# Side-chain swaps in a minibinder against a glutaredoxin-like protein

The target was a glutaredoxin-like protein from Herpotrichiellaceae.

Target sequence: MHATLRLFRPMVRLTLFTRSNCGLCDTAKANVGEYLKLQQQQQKQQQQQQQQHKGTEYSEVDIMTPENQNWRQIYDFDVPVLHIDRDLKPNEITTIYSAKKKLFHRFTAEEVRDAVDVVGMDEGEEVVEGKS

Starting binder: SRFRGLSSAEAREVAQRLLAGFRAYKEARRRGEKPSLRALLEEVRELIEDYSPEELRRYPESDEQESIFENAVDRVRAQ

Folding the sequences together gives this model.
Amino acid sequence: MHATLRLFRPMVRLTLFTRSNCGLCDTAKANVGEYLKLQQQQQKQQQQQQQQHKGTEYSEVDIMTPENQNWRQIYDFDVPVLHIDRDLKPNEITTIYSAKKKLFHRFTAEEVRDAVDVVGMDEGEEVVEGKS
Amino acid sequence: SRFRGLSSAEAREVAQRLLAGFRAYKEARRRGEKPSLRALLEEVRELIEDYSPEELRRYPESDEQESIFENAVDRVRAQ
Repeated sequence: MHATLRLFRPMVRLTLFTRSNCGLCDTAKANVGEYLKLQQQQQKQQQQQQQQHKGTEYSEVDIMTPENQNWRQIYDFDVPVLHIDRDLKPNEITTIYSAKKKLFHRFTAEEVRDAVDVVGMDEGEEVVEGKS
Repeated sequence: SRFRGLSSAEAREVAQRLLAGFRAYKEARRRGEKPSLRALLEEVRELIEDYSPEELRRYPESDEQESIFENAVDRVRAQ
């Protein structure tokens, strides 16, 4: 159990703050989608390398809905915003304090990947796919 | 509208003033205040009556300003 701590990969959650009728949000959704597709293919390669399964969870928050009024207060005219959280419990939601990294306005699939890789790393830990 | 006949330099100045107004609105919202958006959106509506959003897209100078611009135009068009 503890012998594999060096290879541990934490669970990462992506939360995209968006609204309807938002051209930049549509682009961000597409770029995050591209990243998720590439990440899924890398997961298939890693299943045979003693690495614990890492998952990337993805959800969207429409800041214009009534239940998200607190998010609209924070991110109105800032969307799209991407929160990258690590090790949230299944029932925990992202907050402005929990996100290890935030990306604003415009970001590519490569920038999402780089940000997730930074958040997923522990000091001294090597990412197995990084051998490529 | 009151923006008809602006030179390119004048149109840039108007756009930058409006962008700064939206930024001030965002900052007030983050402080928990409830600033009015009505006057800013009305000025945007008047501006895009005389200048297309495509023409105006050259005036934002940062990713933040581009986000404000596109959000403002989208908001006015949804009304």

All structures and outcomes here were computed rather than measured, and real binding may differ.

## Ser62Gly and Arg75Ala

Ser62Gly with Arg75Ala was computed to be unfavorable against the starting binder, which remained the reference. In binder helix 4, Arg75 had packed on target Phe77 and formed a salt bridge with target Asp76, while lying near the like-charged target Arg19. Alanine kept only the packing. Loop position 62 made no lasting target contact either way, though glycine may have loosened the backbone.

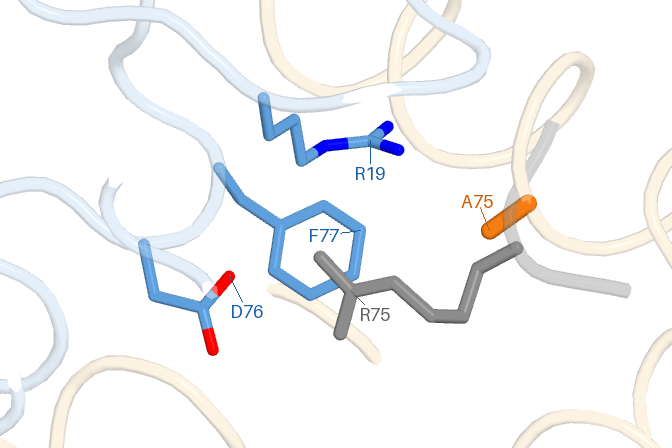
Arg75Ala beside target Arg19, Asp76 and Phe77, with the old side chain gray, the new one orange and target residues blue. Only one of the repeated predictions is pictured each time, with dashes for its possible hydrogen bonds; the text goes by what most predictions agree on, which may be fewer bonds.

## Arg30Leu and Arg75Lys

This pair was predicted to be severely damaging, and no reliable bound arrangement emerged. Arg30, in binder helix 1, had made a hydrogen bond to the backbone of target Ile74 and a salt bridge with target Asp78. Leucine can make neither, whereas lysine preserved the charge at binder position 75, so Arg30Leu was the likelier cause.

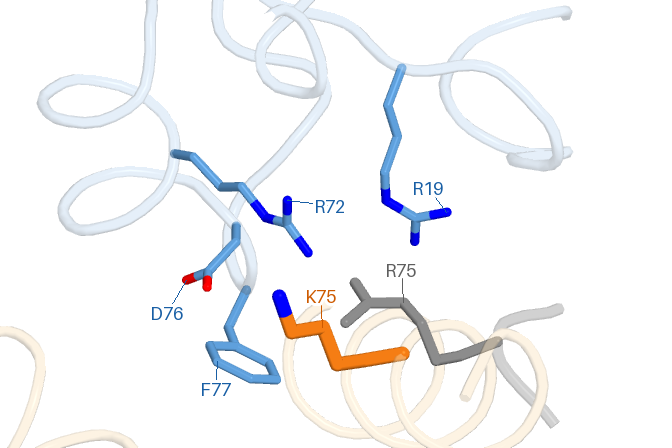
Arg75Lys with target Arg19, Arg72, Asp76 and Phe77.

## Arg30Asn and Glu70Trp

Together, Arg30Asn and Glu70Trp were computed to be unfavorable. The shorter, neutral Asn30 lost arginine's hold on the target. In binder helix 4, Glu70 had rested on target Leu24, but tryptophan only grazed target Arg19. Binder Asp74 traded its hydrogen bond to the backbone of target Gly23 for a salt bridge with that arginine, apparently too little compensation.

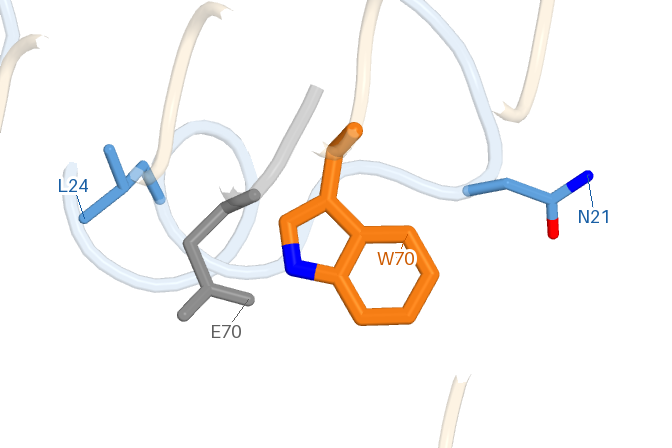
Glu70Trp with target Asn21 and Leu24.

## Glu64Ser and Glu70Ser

Placing serine at both of these helix 4 positions was predicted to be highly damaging, leaving the binder without a dependable placement. Removing binder Glu64 could have eased repulsion from target Asp78. However, serine is probably too short to replace binder Glu70 against target Leu24, and it supports helices less well than glutamate.

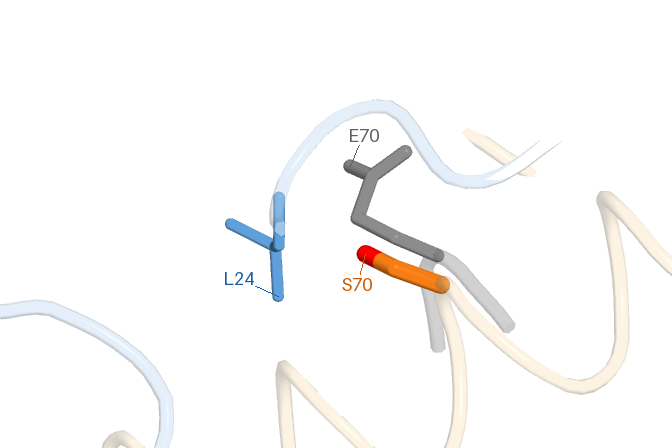
Glu70Ser with target Leu24.

## Leu37Trp and Ala72Val

The mutant carrying Leu37Trp and Ala72Val was computed to be strongly unfavorable, with no credible complex. Binder Leu37, in helix 2, had packed against target Phe77, which binder Ala72 just brushed from helix 4. Both swaps added bulk, perhaps crowding the space for that ring.

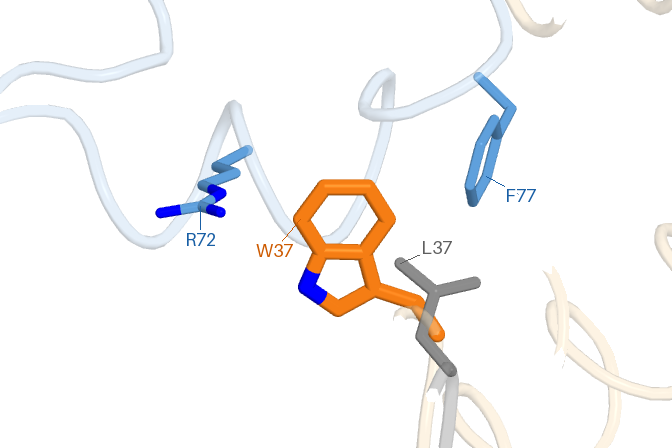
Leu37Trp with target Arg72 and Phe77.

## Ile48Leu and Arg75Val

Ile48Leu with Arg75Val was predicted to be advantageous, and this mutant became the reference. Binder Val75 still packed on target Phe77, shedding both the salt bridge to target Asp76 and the like-charge encounter with target Arg19. Binder Ser67 also lost its hydrogen bond to the backbone of target Val79.

Valine offers more nonpolar surface than alanine without arginine's charge, which may suit this spot. Still, position 48 in binder helix 2, though off the interface, could have contributed through the fold.

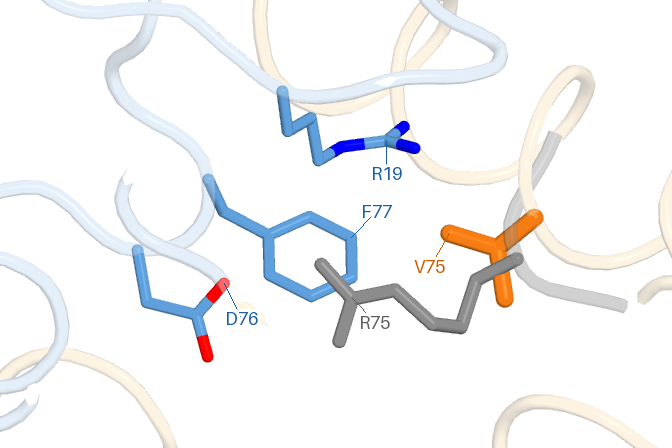
Arg75Val with target Arg19, Asp76 and Phe77.

## Arg29Glu and Asp74His

This combination was computed to be very unfavorable, and the binder's position became uncertain. Arg29, in binder helix 1, had hydrogen-bonded through its backbone to target Gln73, near target Arg72. Binder Asp74 had packed on target Asn21 and Cys22 and bonded to the backbone of Gly23. Glutamate might have complemented Arg72, but any benefit was outweighed, and the two swaps could not be separated.

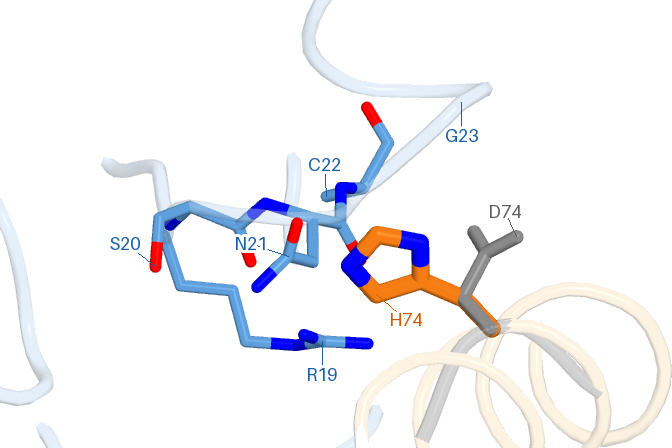
Asp74His, laid onto the reference's pose, with target Arg19, Ser20, Asn21, Cys22 and Gly23.

## Arg29Gln

Alone, Arg29Gln was predicted to be severely damaging. The repulsion from target Arg72 disappeared, but so did the hydrogen bond to target Gln73, and glutamine only skimmed target Gln73 and Asp76. Binder Tyr25 also lost a hydrogen bond it had been making to Asp76. Arginine's reach or charge seemed to hold this polar edge together, which might also explain the preceding mutant.

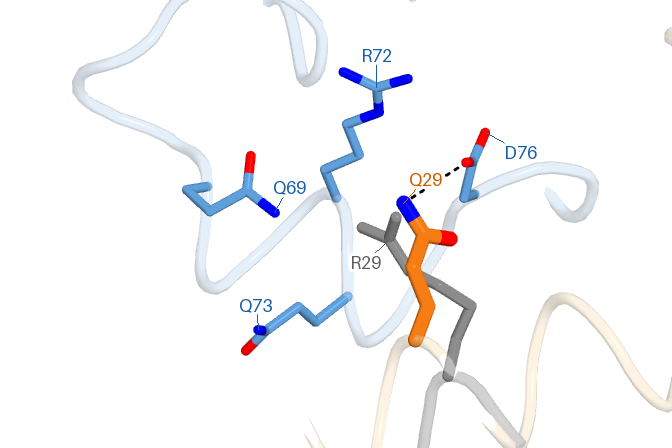
Arg29Gln with target Gln69, Arg72, Gln73 and Asp76.

## Leu18Ile and Pro53Ala

These swaps were computed to be favorable, and both were carried into the new reference. Neither binder position, in helices 1 and 3 respectively, held a steady target contact before or after. The contacts therefore did not explain the gain, which may have come from the binder's own fold.

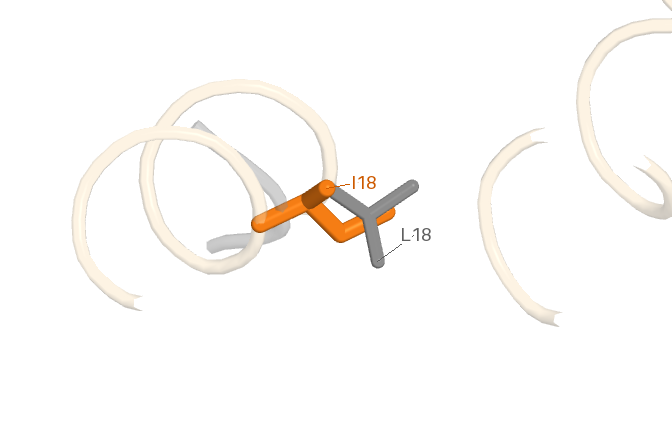
Leu18Ile, with no target residue close enough to be drawn.

## Ser67Tyr and Val75Trp

Introducing Ser67Tyr and Val75Trp was predicted to be highly damaging, and no trustworthy complex resulted. In binder helix 4, Ser67 had sat against target His105 and Val75 against target Phe77. Aromatic rings can stack well, but here the added bulk may have pushed the helix off the target.

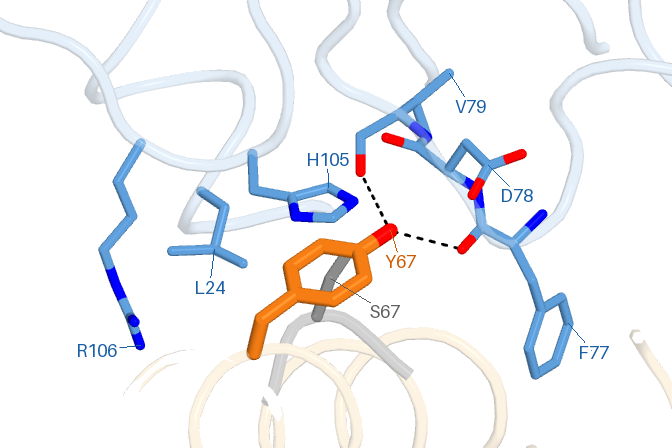
Ser67Tyr with target Leu24, Phe77, Asp78, Val79, His105 and Arg106.

## Phe22Met and Arg58Gln

Phe22Met with Arg58Gln was computed to be strongly unfavorable, leaving the binding arrangement unresolved. Phe22, in binder helix 1, had packed on target Phe77, and flexible methionine may have been a poor substitute for its rigid ring. Arg58, in binder helix 3, had no steady target contact, although an indirect effect remained possible.

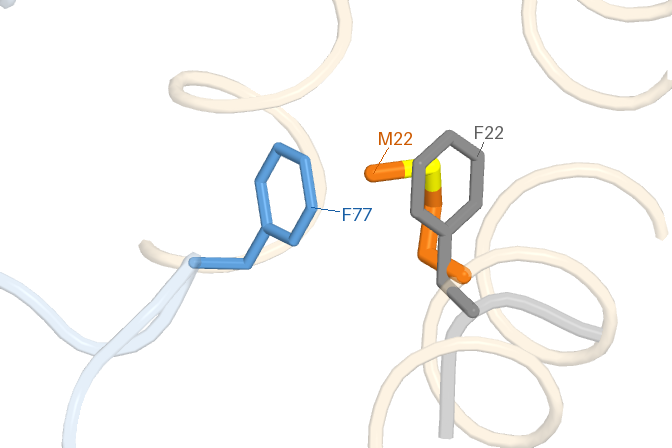
Phe22Met with target Phe77.

## Phe22Met and Asp63Pro

Paired with Asp63Pro, Phe22Met was again predicted to be severely damaging, with no reliable placement. The repeat strengthened suspicion that target Phe77 needed the binder's ring, without proving it. Binder Asp63, in helix 4, had also packed on and hydrogen-bonded to target His105, a bond proline's side chain cannot make.

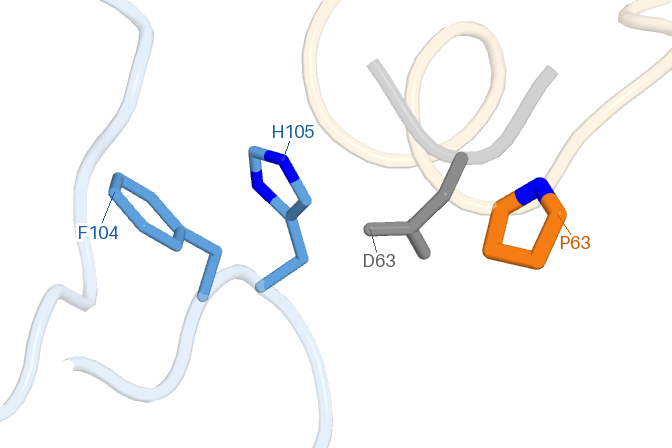
Asp63Pro with target Phe104 and His105.

## Ile68Tyr and Asp74Ser

The Ile68Tyr and Asp74Ser mutant was computed to be very unfavorable and gave no convincing complex. Binder Ile68, in helix 4, had lightly touched target Phe77, where a larger tyrosine might not fit. Serine at binder position 74 offered less surface to target Asn21 and Cys22 than aspartate had. Either could have been responsible.

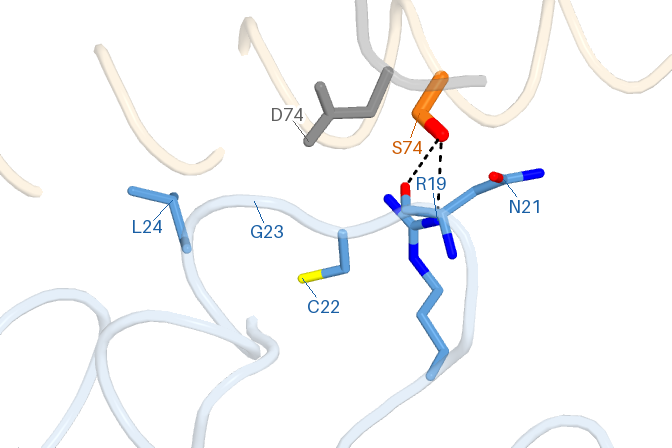
Asp74Ser with target Arg19, Asn21, Cys22, Gly23 and Leu24.

## Ser67Ala

Ser67Ala was predicted to be advantageous and joined the reference. Alanine kept the packing on target His105, and binder Glu64 no longer lay close to the like-charged target Asp78. Serine had already lost its hydrogen bond to target Val79, so its hydroxyl was probably dispensable. A small, helix-favoring side chain seemed to suit this close approach.

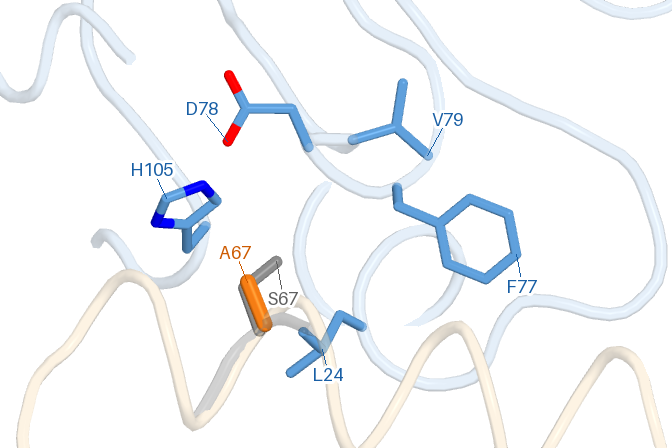
Ser67Ala with target Leu24, Phe77, Asp78, Val79 and His105.

## Ala15Leu and Asp74Val

Combined, Ala15Leu and Asp74Val were computed to be unfavorable, and the binder shifted on the target. Binder Val74 packed on target Arg19, giving up aspartate's contacts with target Asn21, Cys22 and Gly23. Binder Asp63 and Glu66 gained packing on target Arg106 and Leu24 respectively, but binder Tyr25 lost its bond to target Asp76, and binder Lys26 left target Phe77. Position 15, in binder helix 1, stayed off the interface.

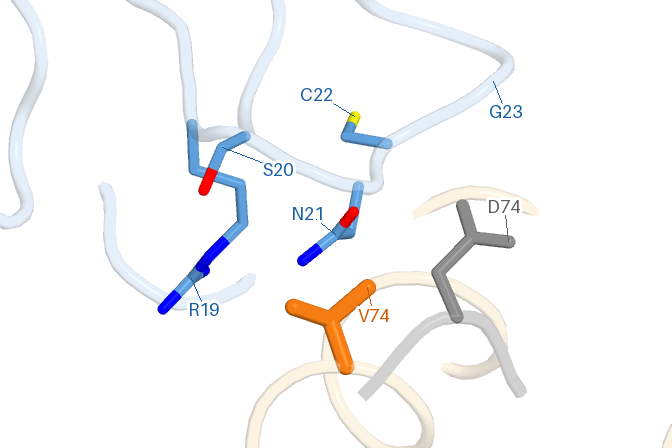
Asp74Val with target Arg19, Ser20, Asn21, Cys22 and Gly23.

## Asp74Val

By itself, Asp74Val was predicted to be tolerated, with no clear change, so the reference stood. Valine again moved to target Arg19. Binder Tyr25 and Arg30 lost their hydrogen bonds to target Asp76 and Ile74, perhaps offset by new packing of binder Glu66 on target Leu24 and binder Asn71 on Asp76. The comparison implicated Ala15Leu in the previous setback, possibly through crowding within the binder.

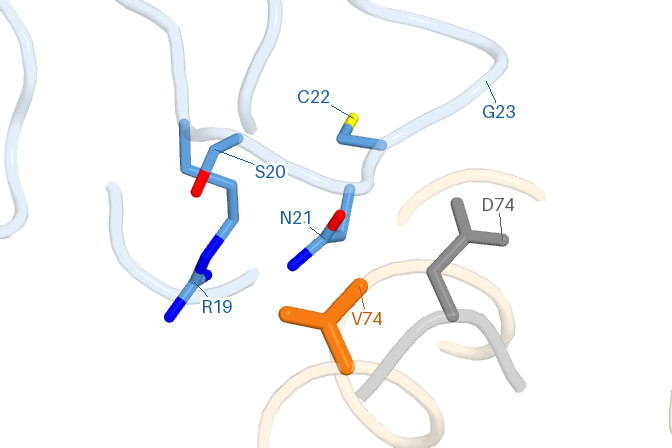
Asp74Val as a single swap, with target Arg19, Ser20, Asn21, Cys22 and Gly23.

## Ser1Asn and Asp74Val

Ser1Asn with Asp74Val was computed to be about neutral and was not kept. The binder's first residue made no lasting target contact in either form. Binder Val74 once more lay on target Arg19, while binder Tyr25 and Lys26 lost contacts with target Asp76 and Phe77 respectively. Aspartate thus appeared replaceable at position 74.

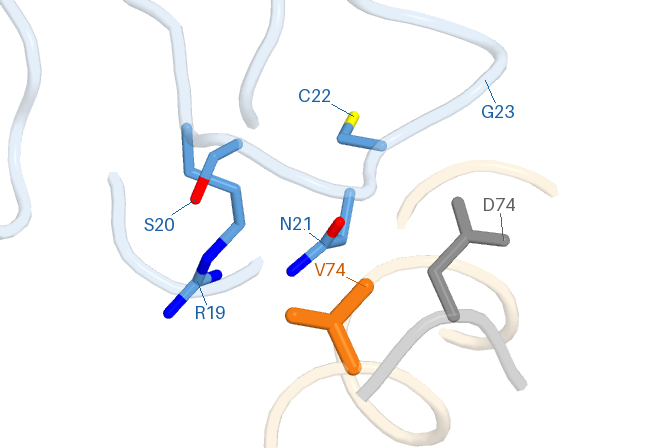
Asp74Val in the Ser1Asn mutant, with target Arg19, Ser20, Asn21, Cys22 and Gly23.

## Glu42Arg

The charge reversal Glu42Arg was computed to be unfavorable. This position in binder helix 2 had no steady target contact, yet binder Lys26 stopped packing on target Phe77 and binder Arg30 lost its bond to the backbone of target Ile74. The new charge may have disturbed helix 1 indirectly.

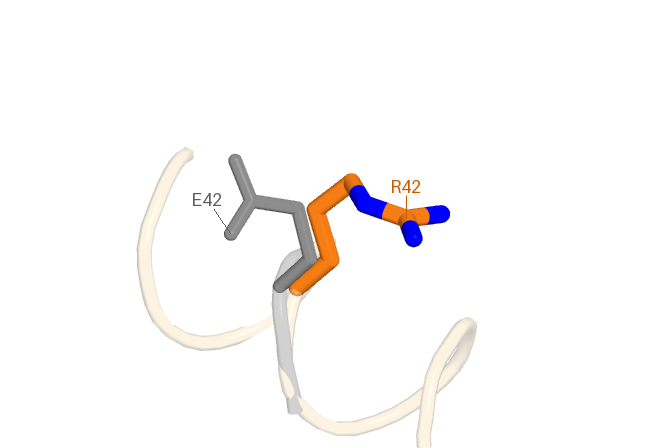
Glu42Arg, with no target residue close enough to be drawn.

## Ala67Gln and Glu70Gln

Glutamine at both positions was predicted to be highly damaging, and the binder could not be placed reliably. Binder Ala67 had rested on target His105, where glutamine, like tyrosine, may have been too large. Glu70Gln preserved the length of the binder side chain that had lain on target Leu24 but removed its charge, which could also have mattered.

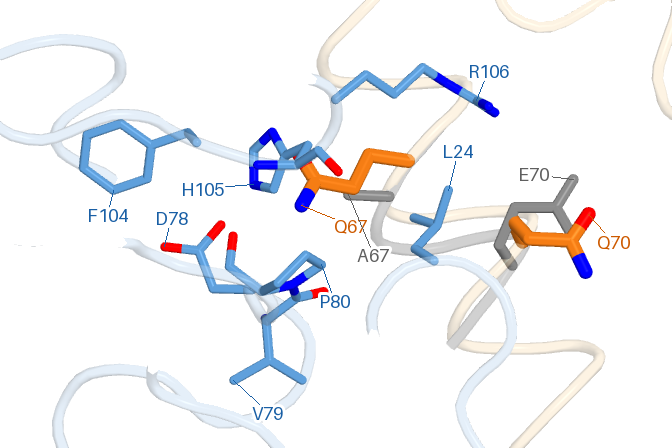
Ala67Gln and Glu70Gln, laid onto the reference's pose, with target residues including Leu24, Asp78, Val79, His105 and Arg106.

## The final design

The best design was the reference established by Ser67Ala, which also carried Leu18Ile, Ile48Leu, Pro53Ala and Arg75Val. It was computed to be far more favorable than the starting binder, with a confidently predicted interface.

Final binder: SRFRGLSSAEAREVAQRILAGFRAYKEARRRGEKPSLRALLEEVRELLEDYSAEELRRYPESDEQEAIFENAVDVVRAQ

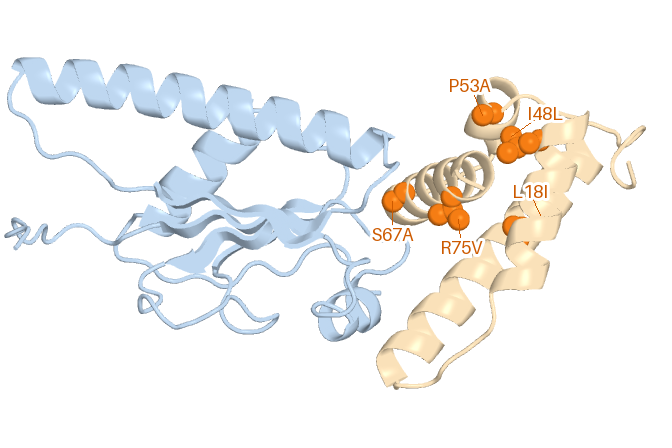
The whole final complex, with the target pale blue, the binder pale orange and side chains that differ from the start as orange spheres.

## What this target wants from a binder

The predictions favored a snug, largely nonpolar cradle for target Phe77, built from binder Phe22, Tyr25, Lys26, Leu37, Asn71 and Val75. They pointed to an aromatic ring at position 22 and a compact hydrophobic side chain at 75, and away from added bulk around the cradle, though this evidence came from paired swaps.

At the polar edge, they favored binder Arg29 beside target Gln73, despite a nearby like charge, and binder Lys26 and Arg30 against target Asp78. Binder Tyr25 bonded to target Asp76, and binder Asn71 to target Arg19 and Val79, though neither was swapped.

Along helix 4, the preferred binder had a small Ala67 and a hydrogen-bonding Asp63 at target His105, Glu66 paired with target Arg106, and Glu70 on target Leu24. Binder position 74 accepted aspartate or valine.

The predictions argued against replacing binder Arg29, Arg30 or Glu70 and against enlarging position 67. They also cautioned against treating distant positions as free, since Glu42Arg, and apparently Ala15Leu, set the design back without any steady contact with the target.